A minibinder against a halobacterial output domain

The starting design is a 65-residue minibinder that meets its target with an N-terminal loop and two helices. The target is a halobacterial output domain-containing protein from Natrialbaceae, and the sequence shown may be just one domain of it.

Target sequence: MNKNKYRRRIEDGESATVAVTRAVARVSNTPSEELPTLYGSIPTNALDALVDRGDDVQIRFEYDGFDVEVTAEEVRLEKRH

Starting binder: MEKKRKSTVKITEADFRSMLRSLEKIIEEFFRLLEEGGSEEELEEERERIIEYFRDMLEILRAAA

Modelled complex:
């Protein structure tokens, strides 16, 4: 398995937006407040709503040099060039 | 110079069909309530769930274009 992949569970009460930001902050060793706004990459209200209310929903997008995949259960990151 | 956000959202057909399946379940609940004589409040709430979910789907789809 490539070491450029990372997974993080989405915690109870944690929005998809927060989970993605925390994942990228962790992997990049960057405080979350220094990251680009997630809204610049994806409509965050829609992301949160679809993931929260959807059953078996999967959303993929690019953010801060990562390929991001979000489901109800987890965030996956893959670094790309 | 490009100042607009480029399309960073990537939706596969499978992704979109998963969203459609979730919407179908919400619609089925509305019609079940209607058939069973659900209260006006219950029907209104379910109708709003359909509208909100569909709006969010369209917003994501638009971001992918």
């Amino acid at each position: 398995m490539n070491k450029n992949k990372y997974r993080r569970r989405i915690e109870d009460g944690e929005s998809a937006t927060v989970a993605v930001t925390r994942a990228v902050a962790r992997v990049s060793n960057t405080p979350s407040e220094e990251l680009p706004t997630l809204y610049g990459s994806i409509p965050t209200n829609a992301l949160d709503a679809l993931v929260d209310r959807g059953d078996d929903v999967q959303i993929r997008f690019e953010y801060d040099g990562f390929d991001v995949e979000v489901t109800a259960e987890e965030v996956r990151l893959e670094k790309r060039h | 110079m490009e100042k607009k956000r480029k399309s960073t959202v990537k939706i596969t057909e499978a992704d979109f069909r998963s969203m459609l399946r979730s919407l179908e379940k919400i619609i089925e609940e509305f019609f079940r309530l209607l058939e069973e004589g659900g209260s006006e409040e219950e029907l209104e709430e379910e109708r709003e769930r359909i509208i909100e979910y569909f709006r969010d789907m369209l917003e994501i789809l638009r971001a992918a274009a």

All structures and outcomes described here are predicted by computation, and none is measured.

The binder's loop lies along a target strand, with T8 and K10 making backbone hydrogen bonds to the target's E62 and R60, and V9 resting on the target's I42 and F61. From the binder's first helix, D15 and K25 form salt bridges to the target's R60 and D55, while M19 touches its V57 and I59. The second helix lays Y53, D56, E59, I60 and A63 across a patch formed by the target's I42, P43, A46, L50 and R53. Each candidate is made from the best design so far, the incumbent, and compared with it.

1. T8I and K10E, both in the binder's loop, together score below the starting design. The calculation cannot place this candidate reliably, so its contacts are unknown. K10 forms a salt bridge with the target's E62 and T8 hydrogen bonds to the backbone of the target's S41. Reversing the charge and removing the hydroxyl could each contribute.

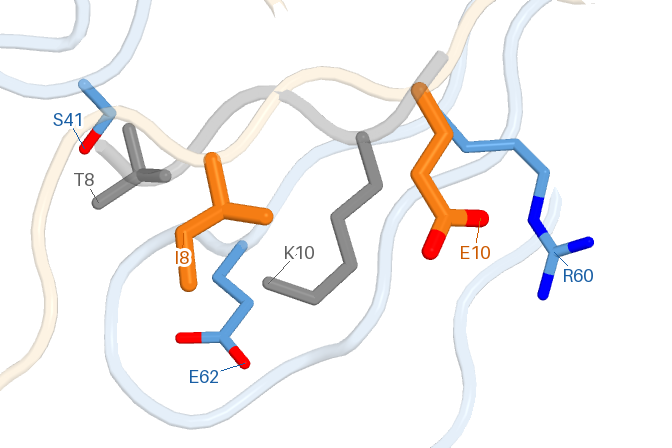
T8I and K10E near the target's S41, R60 and E62, with old side chains in gray, new ones in orange and target residues in blue. These views use one predicted model apiece and draw its polar contacts as dashes; the text follows the consensus of the predictions, so the two can differ.

2. S18K, in the first helix, scores above the starting design and gives the new incumbent. Serine only grazes the target's loop from D55 to V57, whereas lysine lies against the target's D56. A longer, positive side chain plausibly suits this acidic loop, although no salt bridge appears. Elsewhere, the binder's S22 gains contact with the target's G54, and M19 leaves the target's V57 and I59.

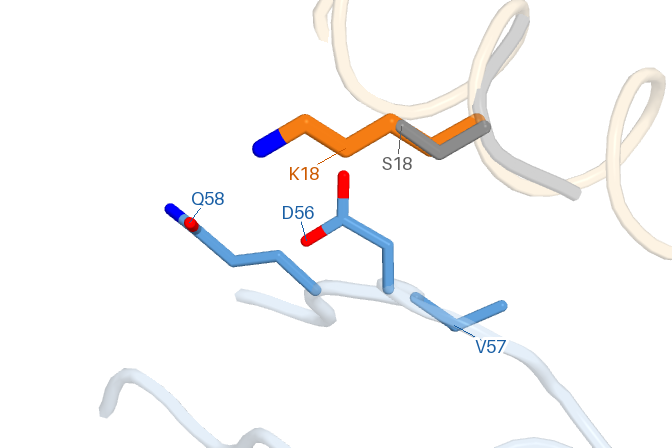
S18K beside the target's D56, V57 and Q58.

3. The pairing of K10E in the loop with E59K in the second helix is disfavored by the calculation. Position 59 touches the target's P43 and A46 with either side chain. Position 10 trades its salt bridge to the target's E62 for one to R60, and the binder's D15 loses its own bridge to that arginine. Competition for R60 may be the cost, but the two mutations cannot be separated here.

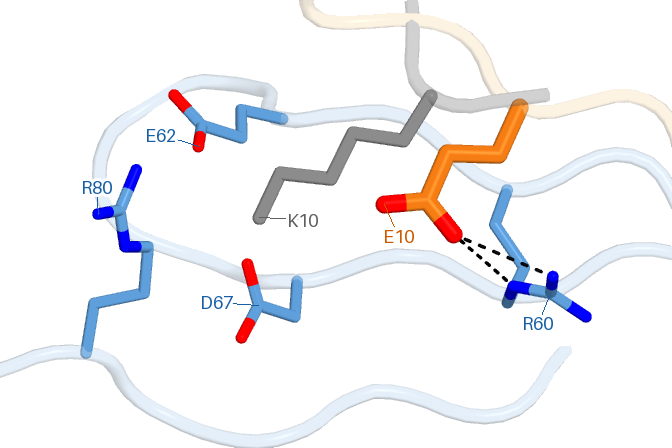
K10E with the target's R60, E62, D67 and R80.

4. R49I, in the second helix, is favored and carried forward. The original arginine sits close to the target's R53, bringing two positive charges together. Isoleucine packs against R53 instead, so the gain probably comes from exchanging repulsion for a nonpolar contact. An arginine's long carbon chain can serve as a packing surface.

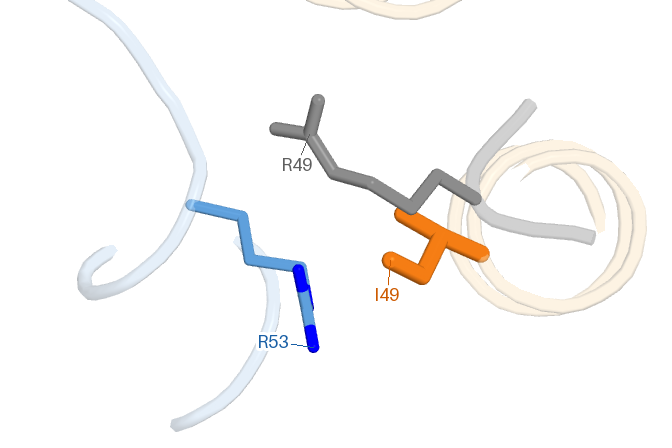
R49I next to the target's R53.

5. With A63G, near the end of the second helix, the candidate scores below the incumbent. Alanine's methyl group rests on the target's P43, and glycine keeps no stable contact with the target. Losing that small packing surface is a likely cause, as is glycine's tendency to loosen a helix.

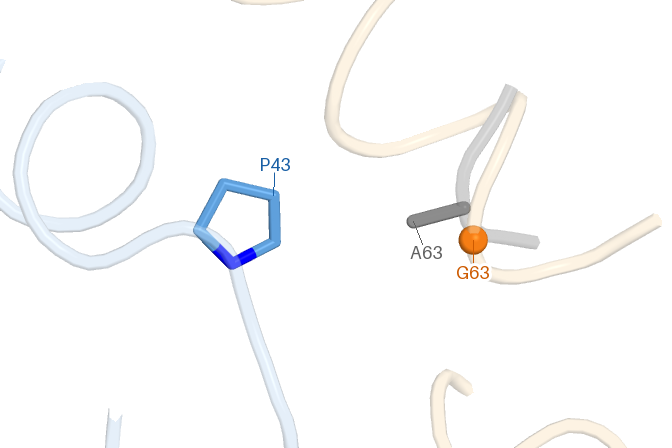
A63G opposite the target's P43.

6. The calculation disfavors D15E in the first helix. Glutamate retains the salt bridge to the target's R60 and adds a hydrogen bond and packing with its Q58, while the binder's K10 stops packing against R60. These contacts do not clearly explain the result, though the extra methylene may disturb the arrangement around the arginine.

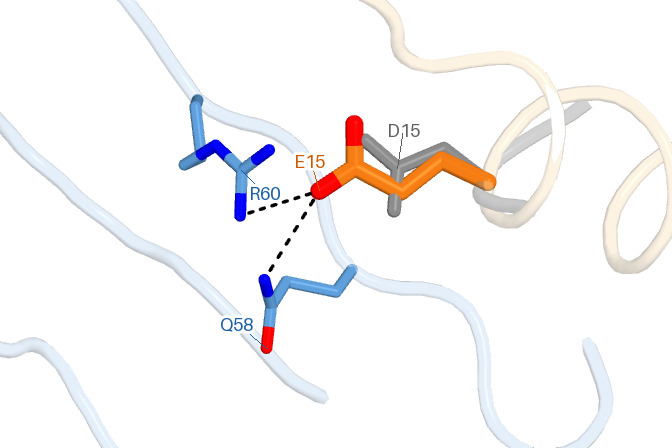
D15E with the target's Q58 and R60.

7. T12D, in the loop, scores about level with the incumbent and is not kept. A hydrogen bond to the target's R60 becomes a salt bridge. Since the binder's D15 already pairs with that arginine, a second acid may have little to add.

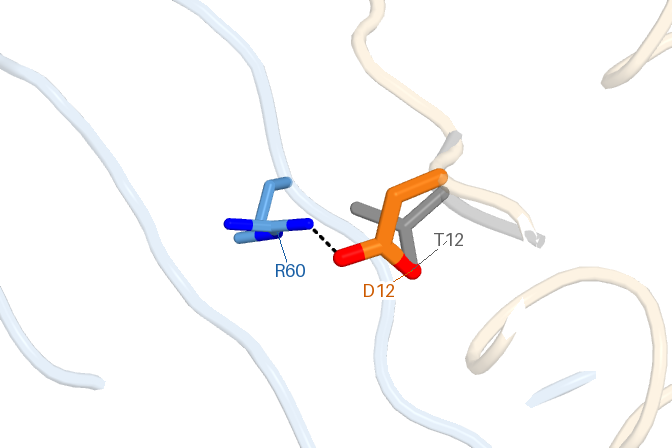
T12D beside the target's R60.

8. V9A in the loop and S22N in the first helix together score far below the incumbent. Valine sits against the target's I42, but alanine loses that contact and only brushes R60 and F61. Asparagine stays against the target's G54 while moving the hydrogen bond from the backbone of target D55 to that of D56. Lost hydrophobic packing is a reasonable suspect, although neither mutation is tested alone.

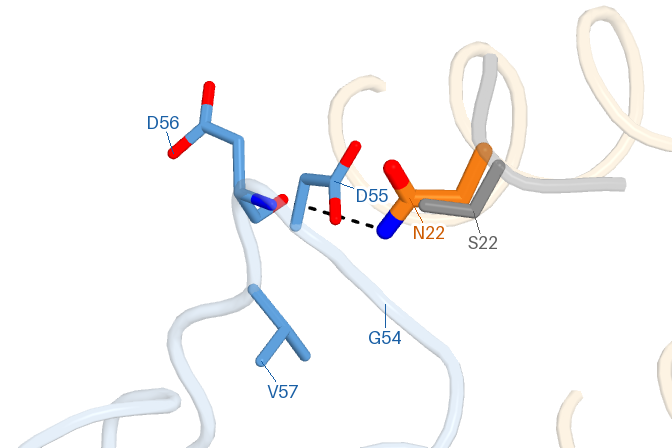
S22N along the target's G54, D55, D56 and V57.

9. E59Q, in the second helix, makes essentially no difference, and the incumbent stands. Both side chains lie against the target's P43 and A46. As those partners are nonpolar, the contact seems to have little need of the charge.

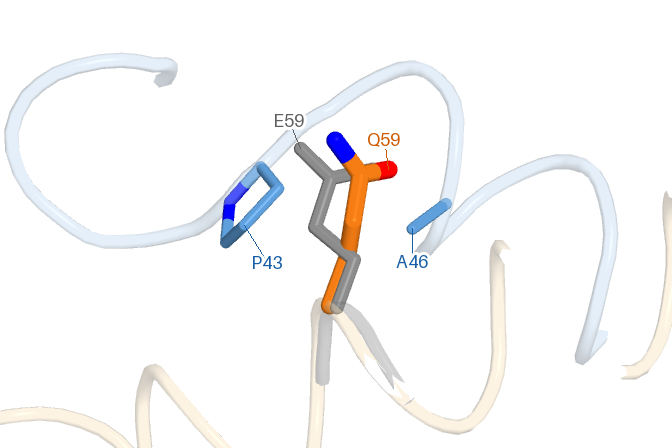
E59Q near the target's P43 and A46.

10. I49M with M57V, both in the second helix, is disfavored. Methionine hardly reaches the target's R53, against which isoleucine packs, and position 57 only skims the target's L50 before and after. The looser contact at 49 may matter, but valine at 57 could also alter the binder's own packing or weaken its helix.

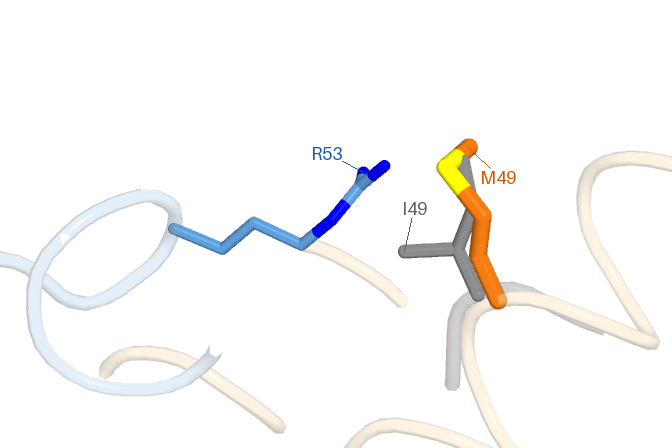
I49M next to the target's R53.

11. A63L scores below the incumbent. Leucine still touches the target's P43, but the binder's E59, a turn away, loses contact with the target's A46. With glycine also disfavored, alanine appears to be about the size this spot accommodates.

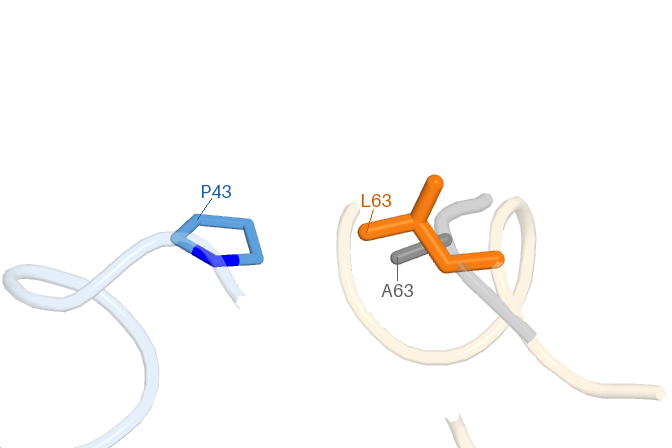
A63L opposite the target's P43.

12. D15Q is strongly disfavored by the calculation. No dependable binding arrangement emerges, so only the old contact can guide us: aspartate forms a salt bridge with the target's R60, which neutral glutamine cannot make. Glutamate, similar in length to glutamine, costs less, suggesting that charge matters most at position 15 and that the shorter side chain also helps.

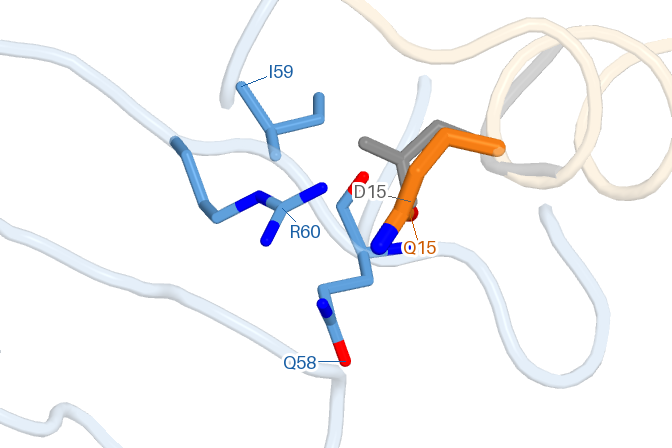
D15Q laid onto the incumbent's pose, with the target's Q58, I59 and R60.

13. D56Y, in the binder's second helix, scores far below the incumbent. The aspartate fits against A46, A49 and L50 on the target's helix, and the tyrosine candidate cannot be positioned with confidence. A large ring probably lacks room where the two helices approach closely.

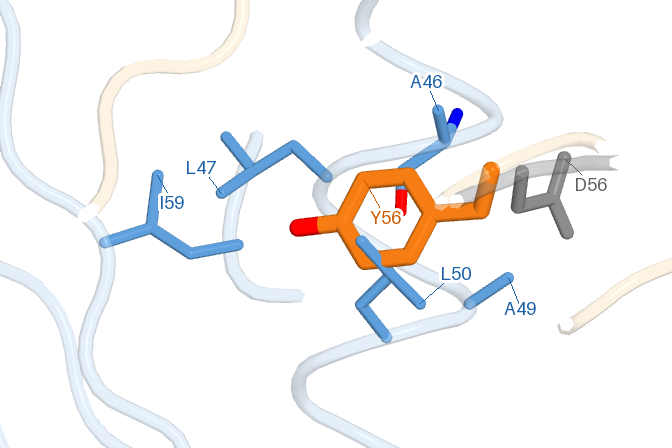
The binder's D56Y laid onto the incumbent's pose, with the target's A46, L47, A49, L50 and I59.

14. The calculation favors Y53F in the second helix, and this candidate becomes the incumbent. Either ring contacts the target's L50, R53 and G54, and the binder's K25 now also packs against the target's D55. The contacts say little about the gain. One possibility is that the tyrosine hydroxyl is partly buried without a good hydrogen-bonding partner.

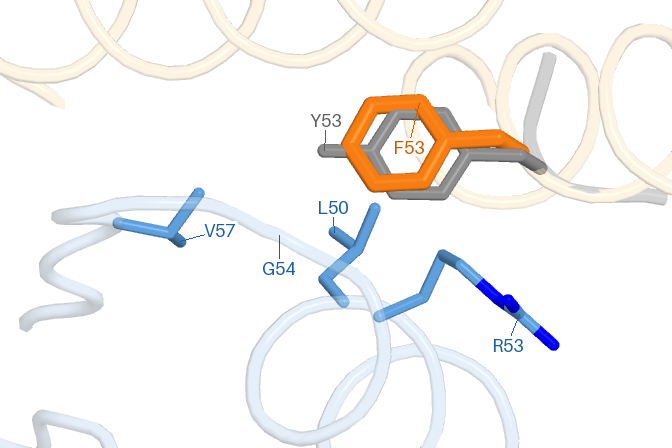
Y53F among the target's L50, R53, G54 and V57.

15. I11M in the loop and D56A in the second helix together score above the incumbent, and both are kept. Methionine gives up isoleucine's contact with the target's I59, while alanine preserves the packing against its A46 and L50. The binder's M19 and E52 gain contacts with the target's L50 and A49, respectively, and its E59 and I60 lose theirs with P43. Taking a charge off a tight nonpolar surface would make sense of the gain and fit the tyrosine result, but the credit belongs to the pair.

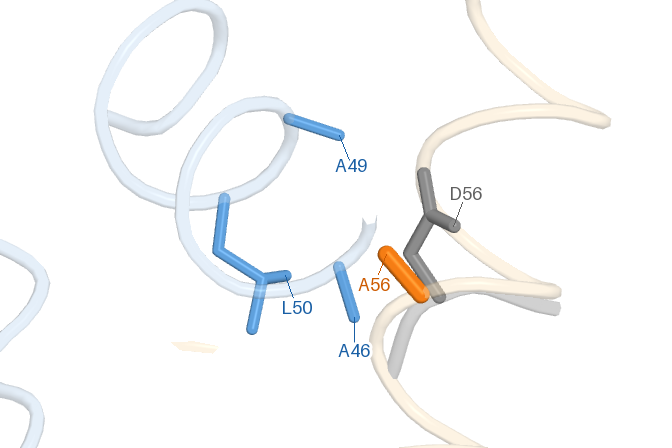
The binder's D56A facing the target's A46, A49 and L50.

16. T8K in the loop with K25R in the first helix scores about the same as the incumbent, so neither is adopted. Lysine keeps the backbone pairing with the target's E62 and the packing against S41, but loses the hydrogen bond to S41. Arginine keeps the salt bridge to the target's D55 and adds a hydrogen bond to the backbone of R53, which loses its bridge to the binder's E52. These changes may offset each other, or each may be small.

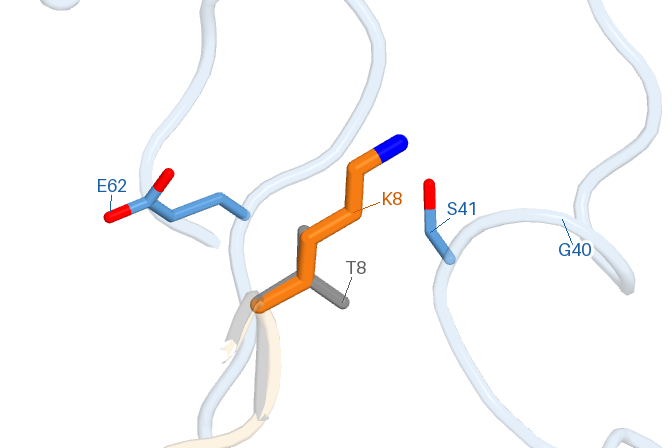
T8K near the target's G40, S41 and E62.

The best design overall is candidate 15, carrying I11M, S18K, R49I, Y53F and D56A. It scores far above the starting design, and its interface is predicted with confidence.

Final binder: MEKKRKSTVKMTEADFRKMLRSLEKIIEEFFRLLEEGGSEEELEEEREIIIEFFRAMLEILRAAA

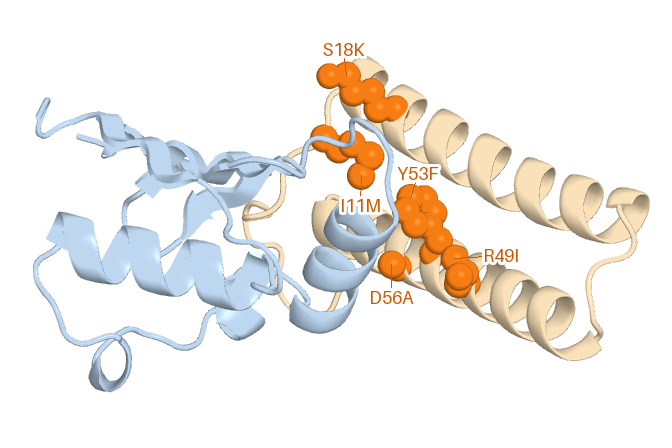
The final complex, with the target in pale blue, the binder in pale orange and side chains that differ from the start as orange spheres.

Along the target's strand, the predictions favor a binder loop that pairs through the backbone at positions 8 and 10, with V9 against the target's I42 and K10 bridging to its E62. In the first helix they favor aspartate at 15 for the target's R60, and lysine at 18 beside the target's acidic loop, where the binder's S22 and K25 also make polar contacts.

Against the target's helix and the loop before it, the predictions favor nonpolar side chains of matched size: isoleucine at 49, phenylalanine at 53 and alanine at 63, alongside the unchanged I60. Alanine at 56 fits this pattern, although it is favored only in company with I11M. Position 59 accepts glutamate or glutamine, and an extra acid at 12 brings no predicted gain. The calculation argues against neutralizing or lengthening D15, a positive charge at 49, a bulky ring at 56, and glycine or leucine at 63. On the evidence of paired mutations alone, it also cautions against an acid at 10 and against combining V9A with S22N.